Designing a minibinder against S-adenosylmethionine decarboxylase

The target is S-adenosylmethionine decarboxylase from Bacteroidota, an enzyme of polyamine synthesis.

Target sequence: MSNIYKEGLHILATLKEVAMDKLSTYESFALLIQALITAHDLKDLGSVFHNFEGGGFTAVVCLSESHISIHTWPEYALLNMDIYLSNFSRVNDAVVEQLFAALQDYFGGVVHDLVKVKR

Starting binder, a 64-residue design with two helices: DEEEEEEEEELIRAGLKAIAGTVENMKKEGYSDEKIIKTAIRKLKRLMRFVEELRREMRRRRRQ

Structure prediction before any mutation:
Amino acid sequence: MSNIYKEGLHILATLKEVAMDKLSTYESFALLIQALITAHDLKDLGSVFHNFEGGGFTAVVCLSESHISIHTWPEYALLNMDIYLSNFSRVNDAVVEQLFAALQDYFGGVVHDLVKVKR
Amino acid sequence: DEEEEEEEEELIRAGLKAIAGTVENMKKEGYSDEKIIKTAIRKLKRLMRFVEELRREMRRRRRQ
């Protein structure tokens, strides 16, 4: 086991021009996230999903290897997301990129304010 | 029913894309074909189990 901290990849992004039906409620997103967690052998330690009155949702998925978060804003046709996985047990940089791509495919829209940082 | 079928297909496609990405990365990292195949099969089995559990849950909700 290495004694050196291995920085993980953290992707932050806004998706704009997203269709209303994808932003309004979390149920379909929650199913997608579980499919991705299964496919990537990630371990869900607990998740919170909340639908706001009037439309929109927020979600935080706690993973053994870090987290995923989403907050939608239907009134602006956008969402903010962040995806962060540690590299302690295995290298997850490609998984972070694949998760971002999968969420982009699900929500559609245009990528804005994309930041990729190692920490 | 038709909307549920489309959602299920979307979930399966997302899972298959994730598995394909894993295979591609393993190839780049030099894993043996045997290891790659075993990994892909295990992941596919887990994905299909998830889908079956989802179908079972949807059937239960319709009966209520």
């Amino acid at each position: 086991m290495s004694n050196i901290y291995k920085e993980g990849l953290h992707i932050l992004a806004t998706l704009k021009e997203v269709a209303m039906d994808k932003l309004s409620t979390y149920e379909s997103f929650a199913l997608l996230i579980q499919a991705l967690i299964t496919a990537h052998d990630l371990k869900d330690l607990g998740s919170v999903f909340h639908n706001f009155e009037g439309g929109g949702f927020t979600a935080v998925v706690c993973l053994s290897e870090s987290h995923i978060s989403i907050h939608t804003w239907p009134e602006y046709a956008l969402l903010n997301m962040d995806i962060y996985l540690s590299n302690f047990s295995r290298v997850n940089d490609a998984v972070v990129e694949q998760l971002f791509a999968a969420l982009q495919d699900y929500f559609g829209g245009v990528v804005h304010d994309l930041v990729k940082v190692k920490r | 029913d038709e909307e549920e079928e489309e959602e299920e297909e979307e979930l399966i496609r997302a899972g298959l894309k994730a598995i394909a990405g894993t295979v591609e990365n393993m190839k780049k990292e030099g894993y043996s074909d045997e290891k790659i195949i075993k990994t892909a099969i295990r992941k596919l089995k887990r994905l299909m189990r998830f889908v079956e559990e989802l179908r079972r849950e949807m059937r239960r909700r319709r009966r209520q």

The site is mostly helical, running from target Ser28 to His40 and taking in Ala94, Gln98 and Asp105, with Asp41 in a loop. All structures and binding outcomes here are computer predictions, not measurements. Each design adds mutations to the working design, the best binder so far, and is compared with it.

1. The predicted effect of A14R+R46E on affinity is strongly detrimental. No reliable bound structure emerges. Binder Ala14 only grazes target Leu32 and Leu36, while binder Arg46 forms a salt bridge with target Asp41. Arginine may crowd the first spot, and glutamate probably repels Asp41.

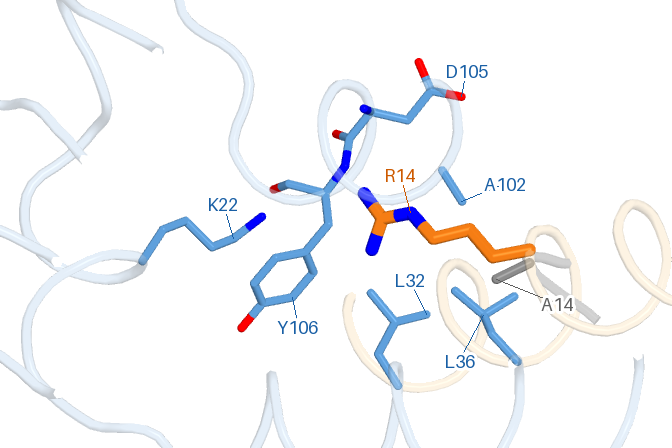
A14R near target Leu32 and Leu36, with the old side chain gray, the new one orange and target residues blue. Each close-up shows one of several predicted models, with close polar atoms joined by dashes; the description keeps to bonds found in a majority of the models.

2. Modelling I19L+F50L suggests much poorer binding, with no dependable placement on the target. Binder Ile19 has no lasting contact, but Phe50 rests against target Gln34 and Ala35. Losing its broad ring is a plausible cause, although the two mutations are not separated.

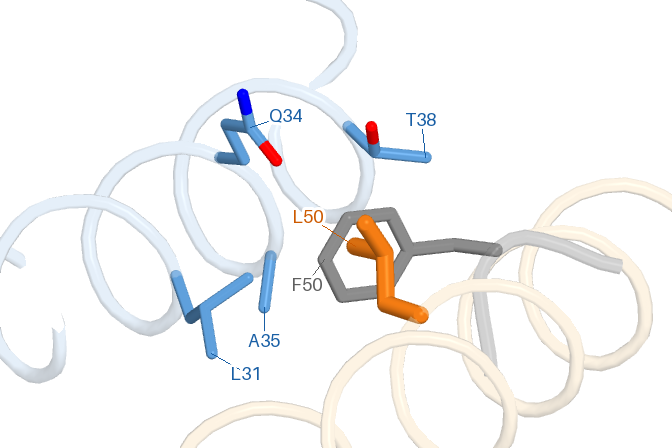
F50L beside target Gln34 and Ala35.

3. With K17V+L47F+F50L, the binder is expected to bind far more weakly. Its position becomes uncertain. Valine cannot keep binder Lys17's salt bridge to target Asp105, and the ring at 50 is gone again. Phenylalanine also adds bulk where binder Leu47 lightly brushes target Ala35 and Thr38.

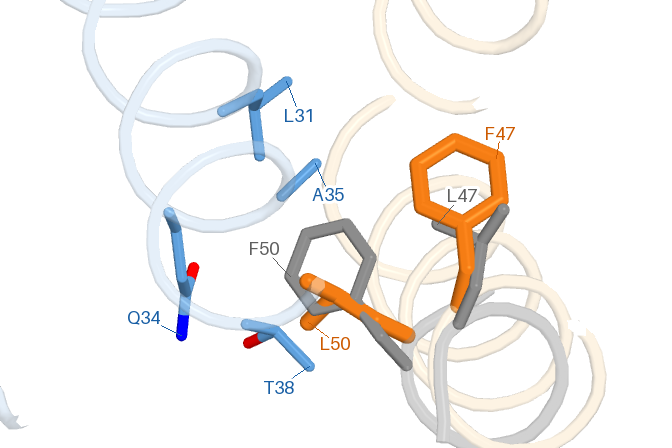
F50L and L47F near target Gln34, Ala35 and Thr38.

4. For R42W+F50A, the computed effect on affinity is severely detrimental. The complex is no longer well defined. Tryptophan removes the charge that pairs binder Arg42 with target Asp41, and alanine is probably too short to cover target Gln34 and Ala35.

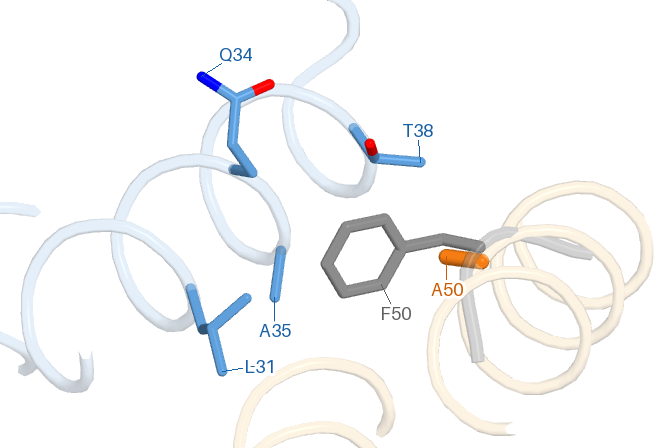
F50A, overlaid on the earlier design's pose, by target Gln34 and Ala35.

5. Predictions for N25Q+F50W suggest better binding. Binder Asn25 only skims target Ala94 and Gln98, whereas the longer glutamine settles against Ala94. Trp50 keeps target Gln34 and Ala35 and reaches Thr38. The added packing from either may outweigh a lost salt bridge between binder Glu10 and target Lys22. This becomes the working design.

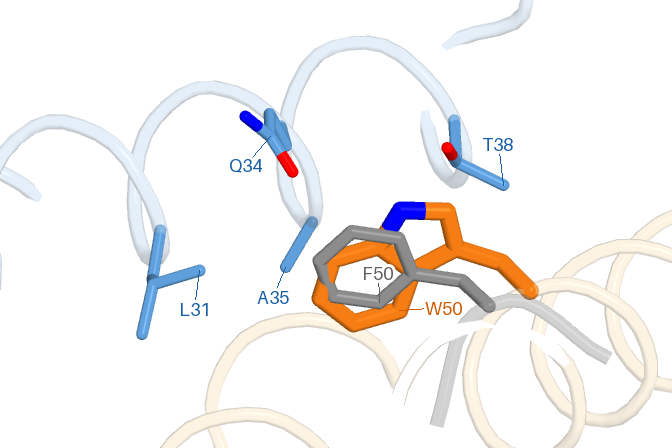
F50W beside target Gln34, Ala35 and Thr38.

6. The E6A+R46K+L47V binder is predicted to bind about as strongly as the working design. Position 6 stays off the target. Binder Lys46 retains contact with target Thr38 and Asp41 but lacks arginine's hydrogen bond to the Thr38 backbone. Binder Val47 gains packing against target Ala39, while Leu11 loses target Leu32 and Trp50 loses Thr38. Gains and losses may cancel, and the mutations are not kept.

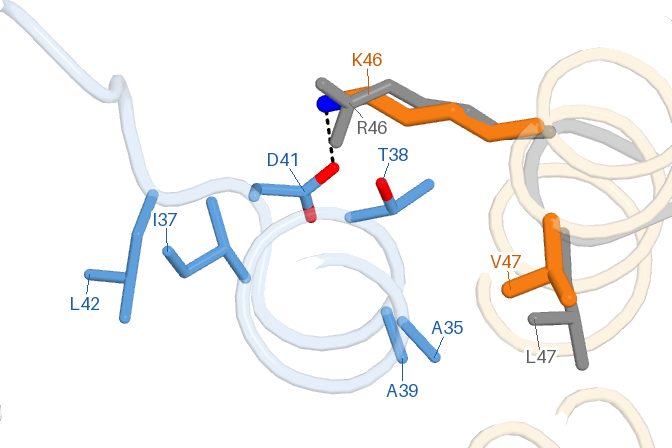
R46K and L47V near target Thr38, Ala39 and Asp41.

7. The expected effect of K27R+L47V on affinity is strongly detrimental. Binder position 27 makes no stable contact with either side chain. Val47 again meets target Ala39, and Trp50 again loses target Thr38. Both also happen in design 6, so the contacts do not explain this drop.

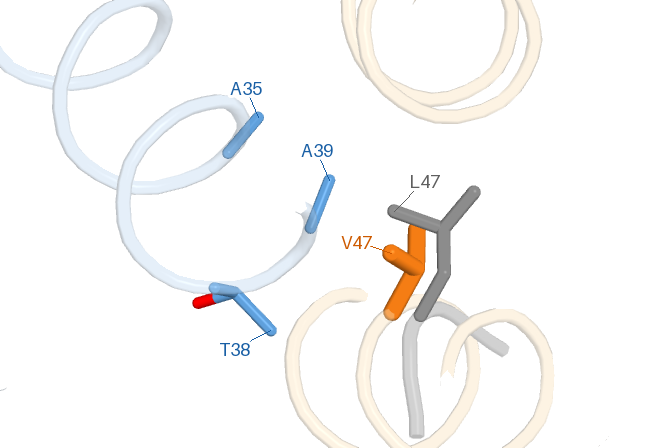
L47V near target Ala35, Thr38 and Ala39.

8. Modelling E4D+R46K+V51I suggests better binding. Binder positions 4 and 51 have no persistent target contact before or after. Lys46 keeps the salt bridge to target Asp41 and packing with Thr38, but the backbone hydrogen bond goes, as does Trp50's contact with Thr38. Nothing here accounts for the gain. All three mutations enter the working design.

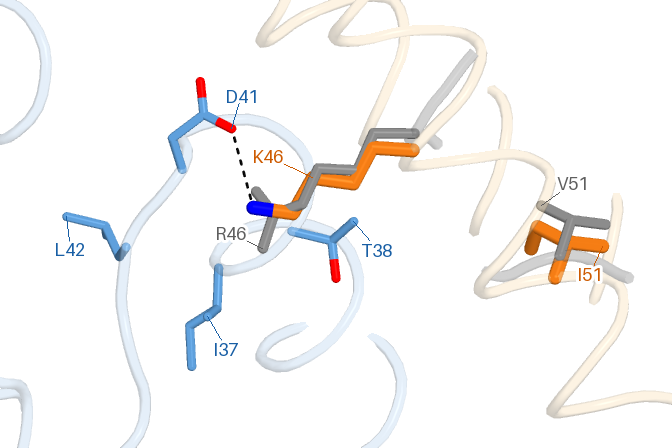
R46K and V51I, with target Thr38 and Asp41.

9. With G21N+L47D, the binder is predicted to bind far more weakly, and it has no trustworthy bound position. Binder Gly21 makes a backbone hydrogen bond to target Gln98, a close approach that a side chain might obstruct. Aspartate at 47 puts a charge near target Ala35 and Thr38, where shedding water would likely be costly.

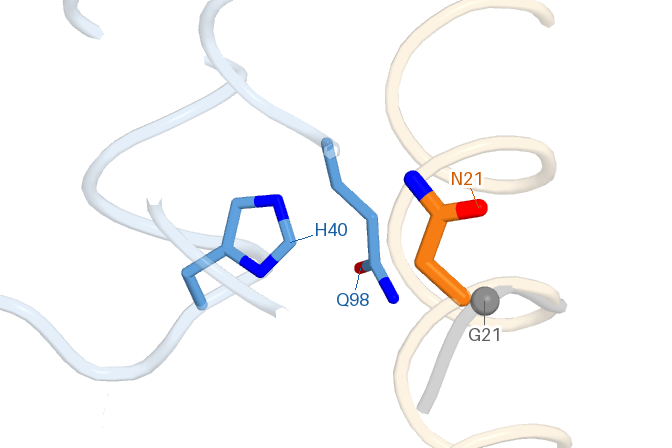
G21N, overlaid on the earlier design's pose, near target His40 and Gln98.

10. For L11V+W50F, the predicted effect on affinity is detrimental. Binder Leu11 spans target Leu31, Leu32 and Ala35, but valine reaches only Leu31. Phe50 touches the same Gln34 and Ala35 as tryptophan, with a smaller ring. Binder Glu10 regains target Lys22 and meets Tyr106, apparently too little to offset the reduced hydrophobic cover.

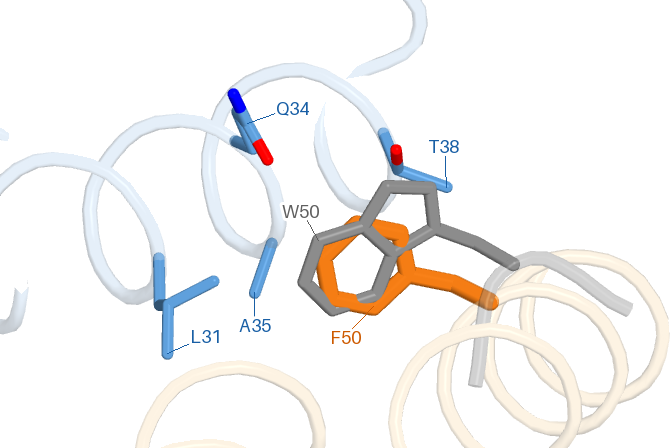
W50F beside target Gln34 and Ala35.

11. Calculations on R42V+K43S suggest much poorer binding, with no convincing complex. Binder Arg42 and Lys43 both form salt bridges with target Asp41, and Lys43 also hydrogen bonds to the backbone of target Ala39. Short, neutral replacements probably dismantle this cluster.

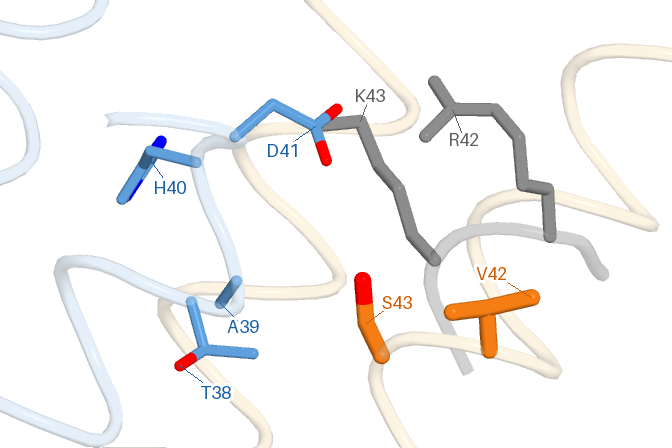
K43S and R42V near target Ala39 and Asp41.

12. The E7Y+K46Y+L54I binder is expected to bind far more weakly than the working design. Its placement is unresolved. The mutations replace binder Glu7, which hydrogen bonds to target Ser28, Lys46, which pairs with target Asp41, and Leu54, which lies against target Leu31. Any of these could matter.

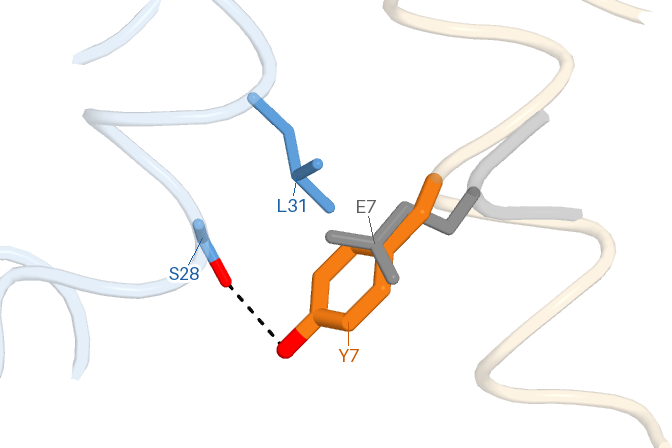
E7Y near target Ser28 and Leu31.

13. The computed effect of E7L+K46R on affinity is detrimental. Binder Leu7 trades the hydrogen bond to target Ser28 for packing against Leu31. Arg46 keeps its contacts with target Thr38 and Asp41 and restores the backbone hydrogen bond. Losing Glu7 may be the cost, but reversing a mutation from design 8 could also contribute.

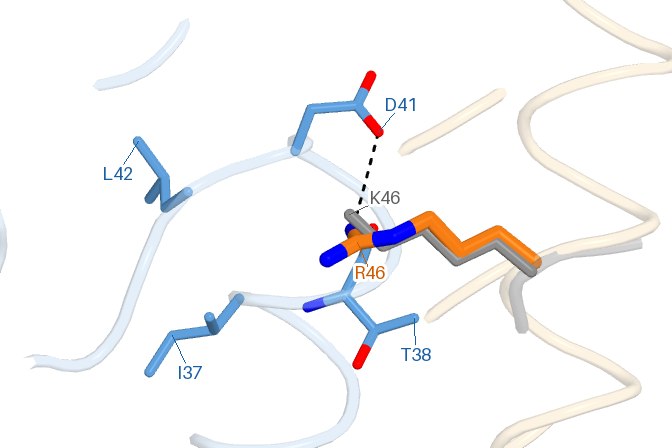
K46R beside target Thr38 and Asp41.

14. Modelling L11D+L47F suggests much poorer binding, and no clear binding mode survives. Aspartate brings a charge to the hydrophobic patch of target Leu31, Leu32 and Ala35 that binder Leu11 covers. As in design 3, Phe47 may be too large beside target Ala35 and Thr38.

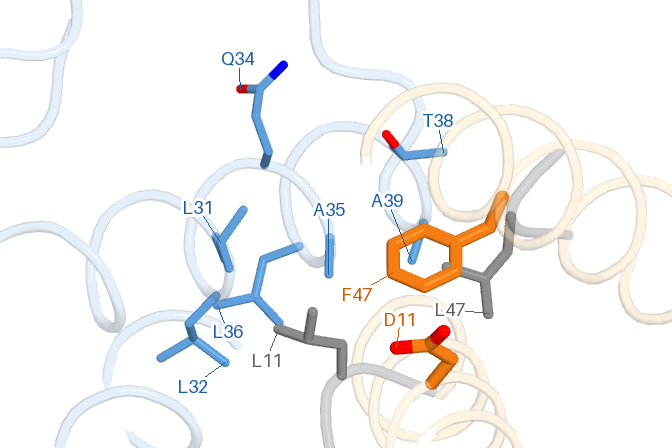
L11D and L47F, overlaid on the earlier design's pose, near target Leu31, Leu32, Ala35 and Thr38.

15. With G15A+L47V, the binder is predicted to bind more strongly. Binder Gly15 only grazes target Ala39; alanine lightly touches Ala35 too, and generally stabilizes a helix. Val47 packs against Ala39, this time with no contacts lost elsewhere. Given valine's showing in designs 6 and 7, its value may depend on the surrounding residues. Both mutations join the working design.

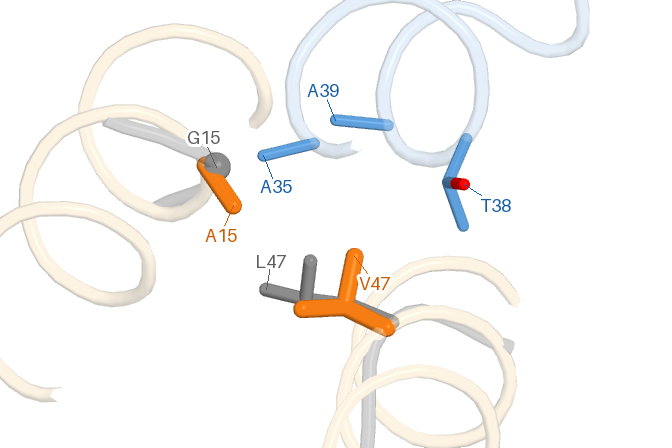
L47V and G15A near target Ala35, Thr38 and Ala39.

16. For A40V+E53N, essentially no effect on affinity is expected. Neither binder position holds a target contact before or after, which probably explains the tolerance. The working design stands.

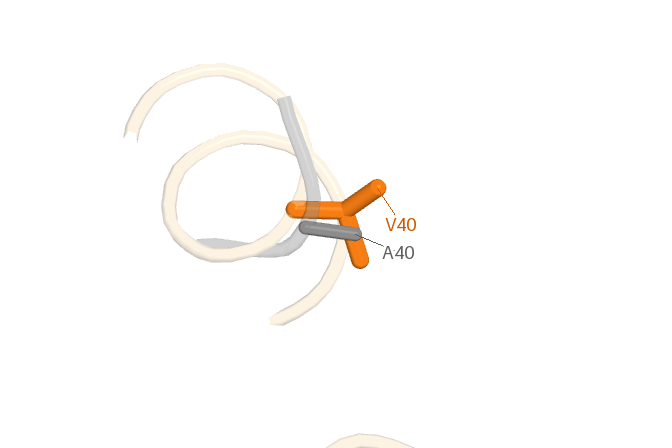
A40V, with no target residue close enough to be drawn.

17. Predictions for E7L+I12T+K35E suggest poorer binding. Binder Leu7 merely rests against target Ser28, where glutamate makes a hydrogen bond and also contacts Leu31. Positions 12 and 35 stay off the target. Binder Glu10 picks up target Lys22 and Tyr106, but Leu11 loses Ala35. E7L is shared with design 13, which casts suspicion on it without isolating it.

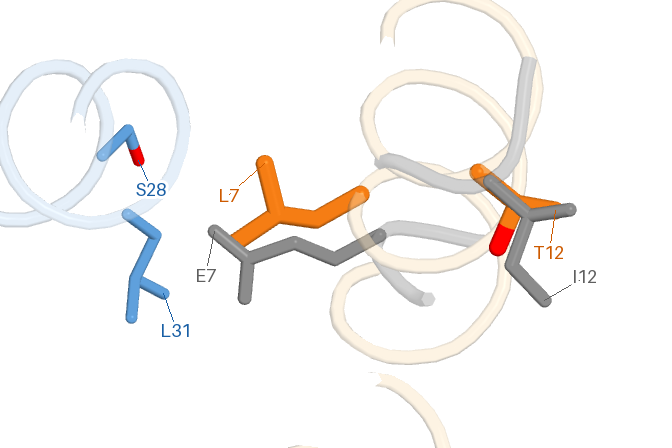
E7L and I12T, with target Ser28 and Leu31.

The best binder overall is design 15, carrying E4D+G15A+N25Q+R46K+L47V+F50W+V51I. It is predicted to bind far better than the starting design, with a confidently modelled interface.

Final sequence: DEEDEEEEEELIRAALKAIAGTVEQMKKEGYSDEKIIKTAIRKLKKVMRWIEELRREMRRRRRQ

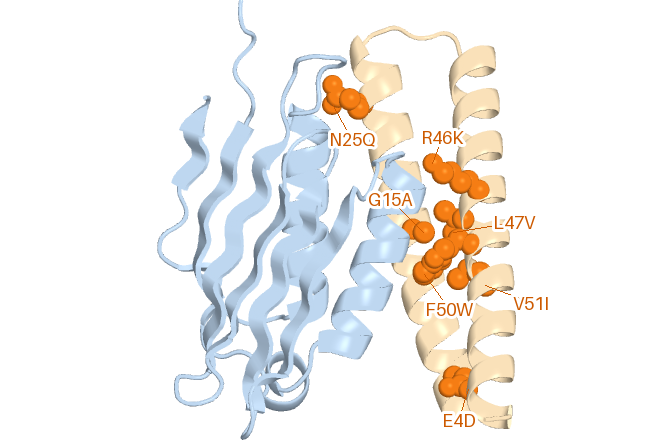
The final complex, with the target pale blue, the binder pale orange and side chains that differ from the start as orange spheres.

Because mutations always come in groups, preferences at single positions remain inferences. The predictions favor hydrophobic cover along the target helix: binder Leu11 over target Leu31, Leu32 and Ala35, Leu54 on Leu31, and a large aromatic at 50, preferably tryptophan, on Gln34 and Ala35. Near target Ala39, they favor compact, nonpolar Ala15 and Val47 in combination.

Around this patch, the favored binder presents positive side chains at 42, 43 and 46 to target Asp41, and Lys17 to target Asp105. It also keeps Glu7 for target Ser28, Ala18 against His40, Gly21 close to Gln98 and Gln25 on Ala94.

The predictions argue against removing the positive charges around target Asp41, placing aspartate at binder 11 or 47, shrinking 11 or 50, adding bulk at 14, 21 or 47, and replacing Glu7 with leucine or tyrosine.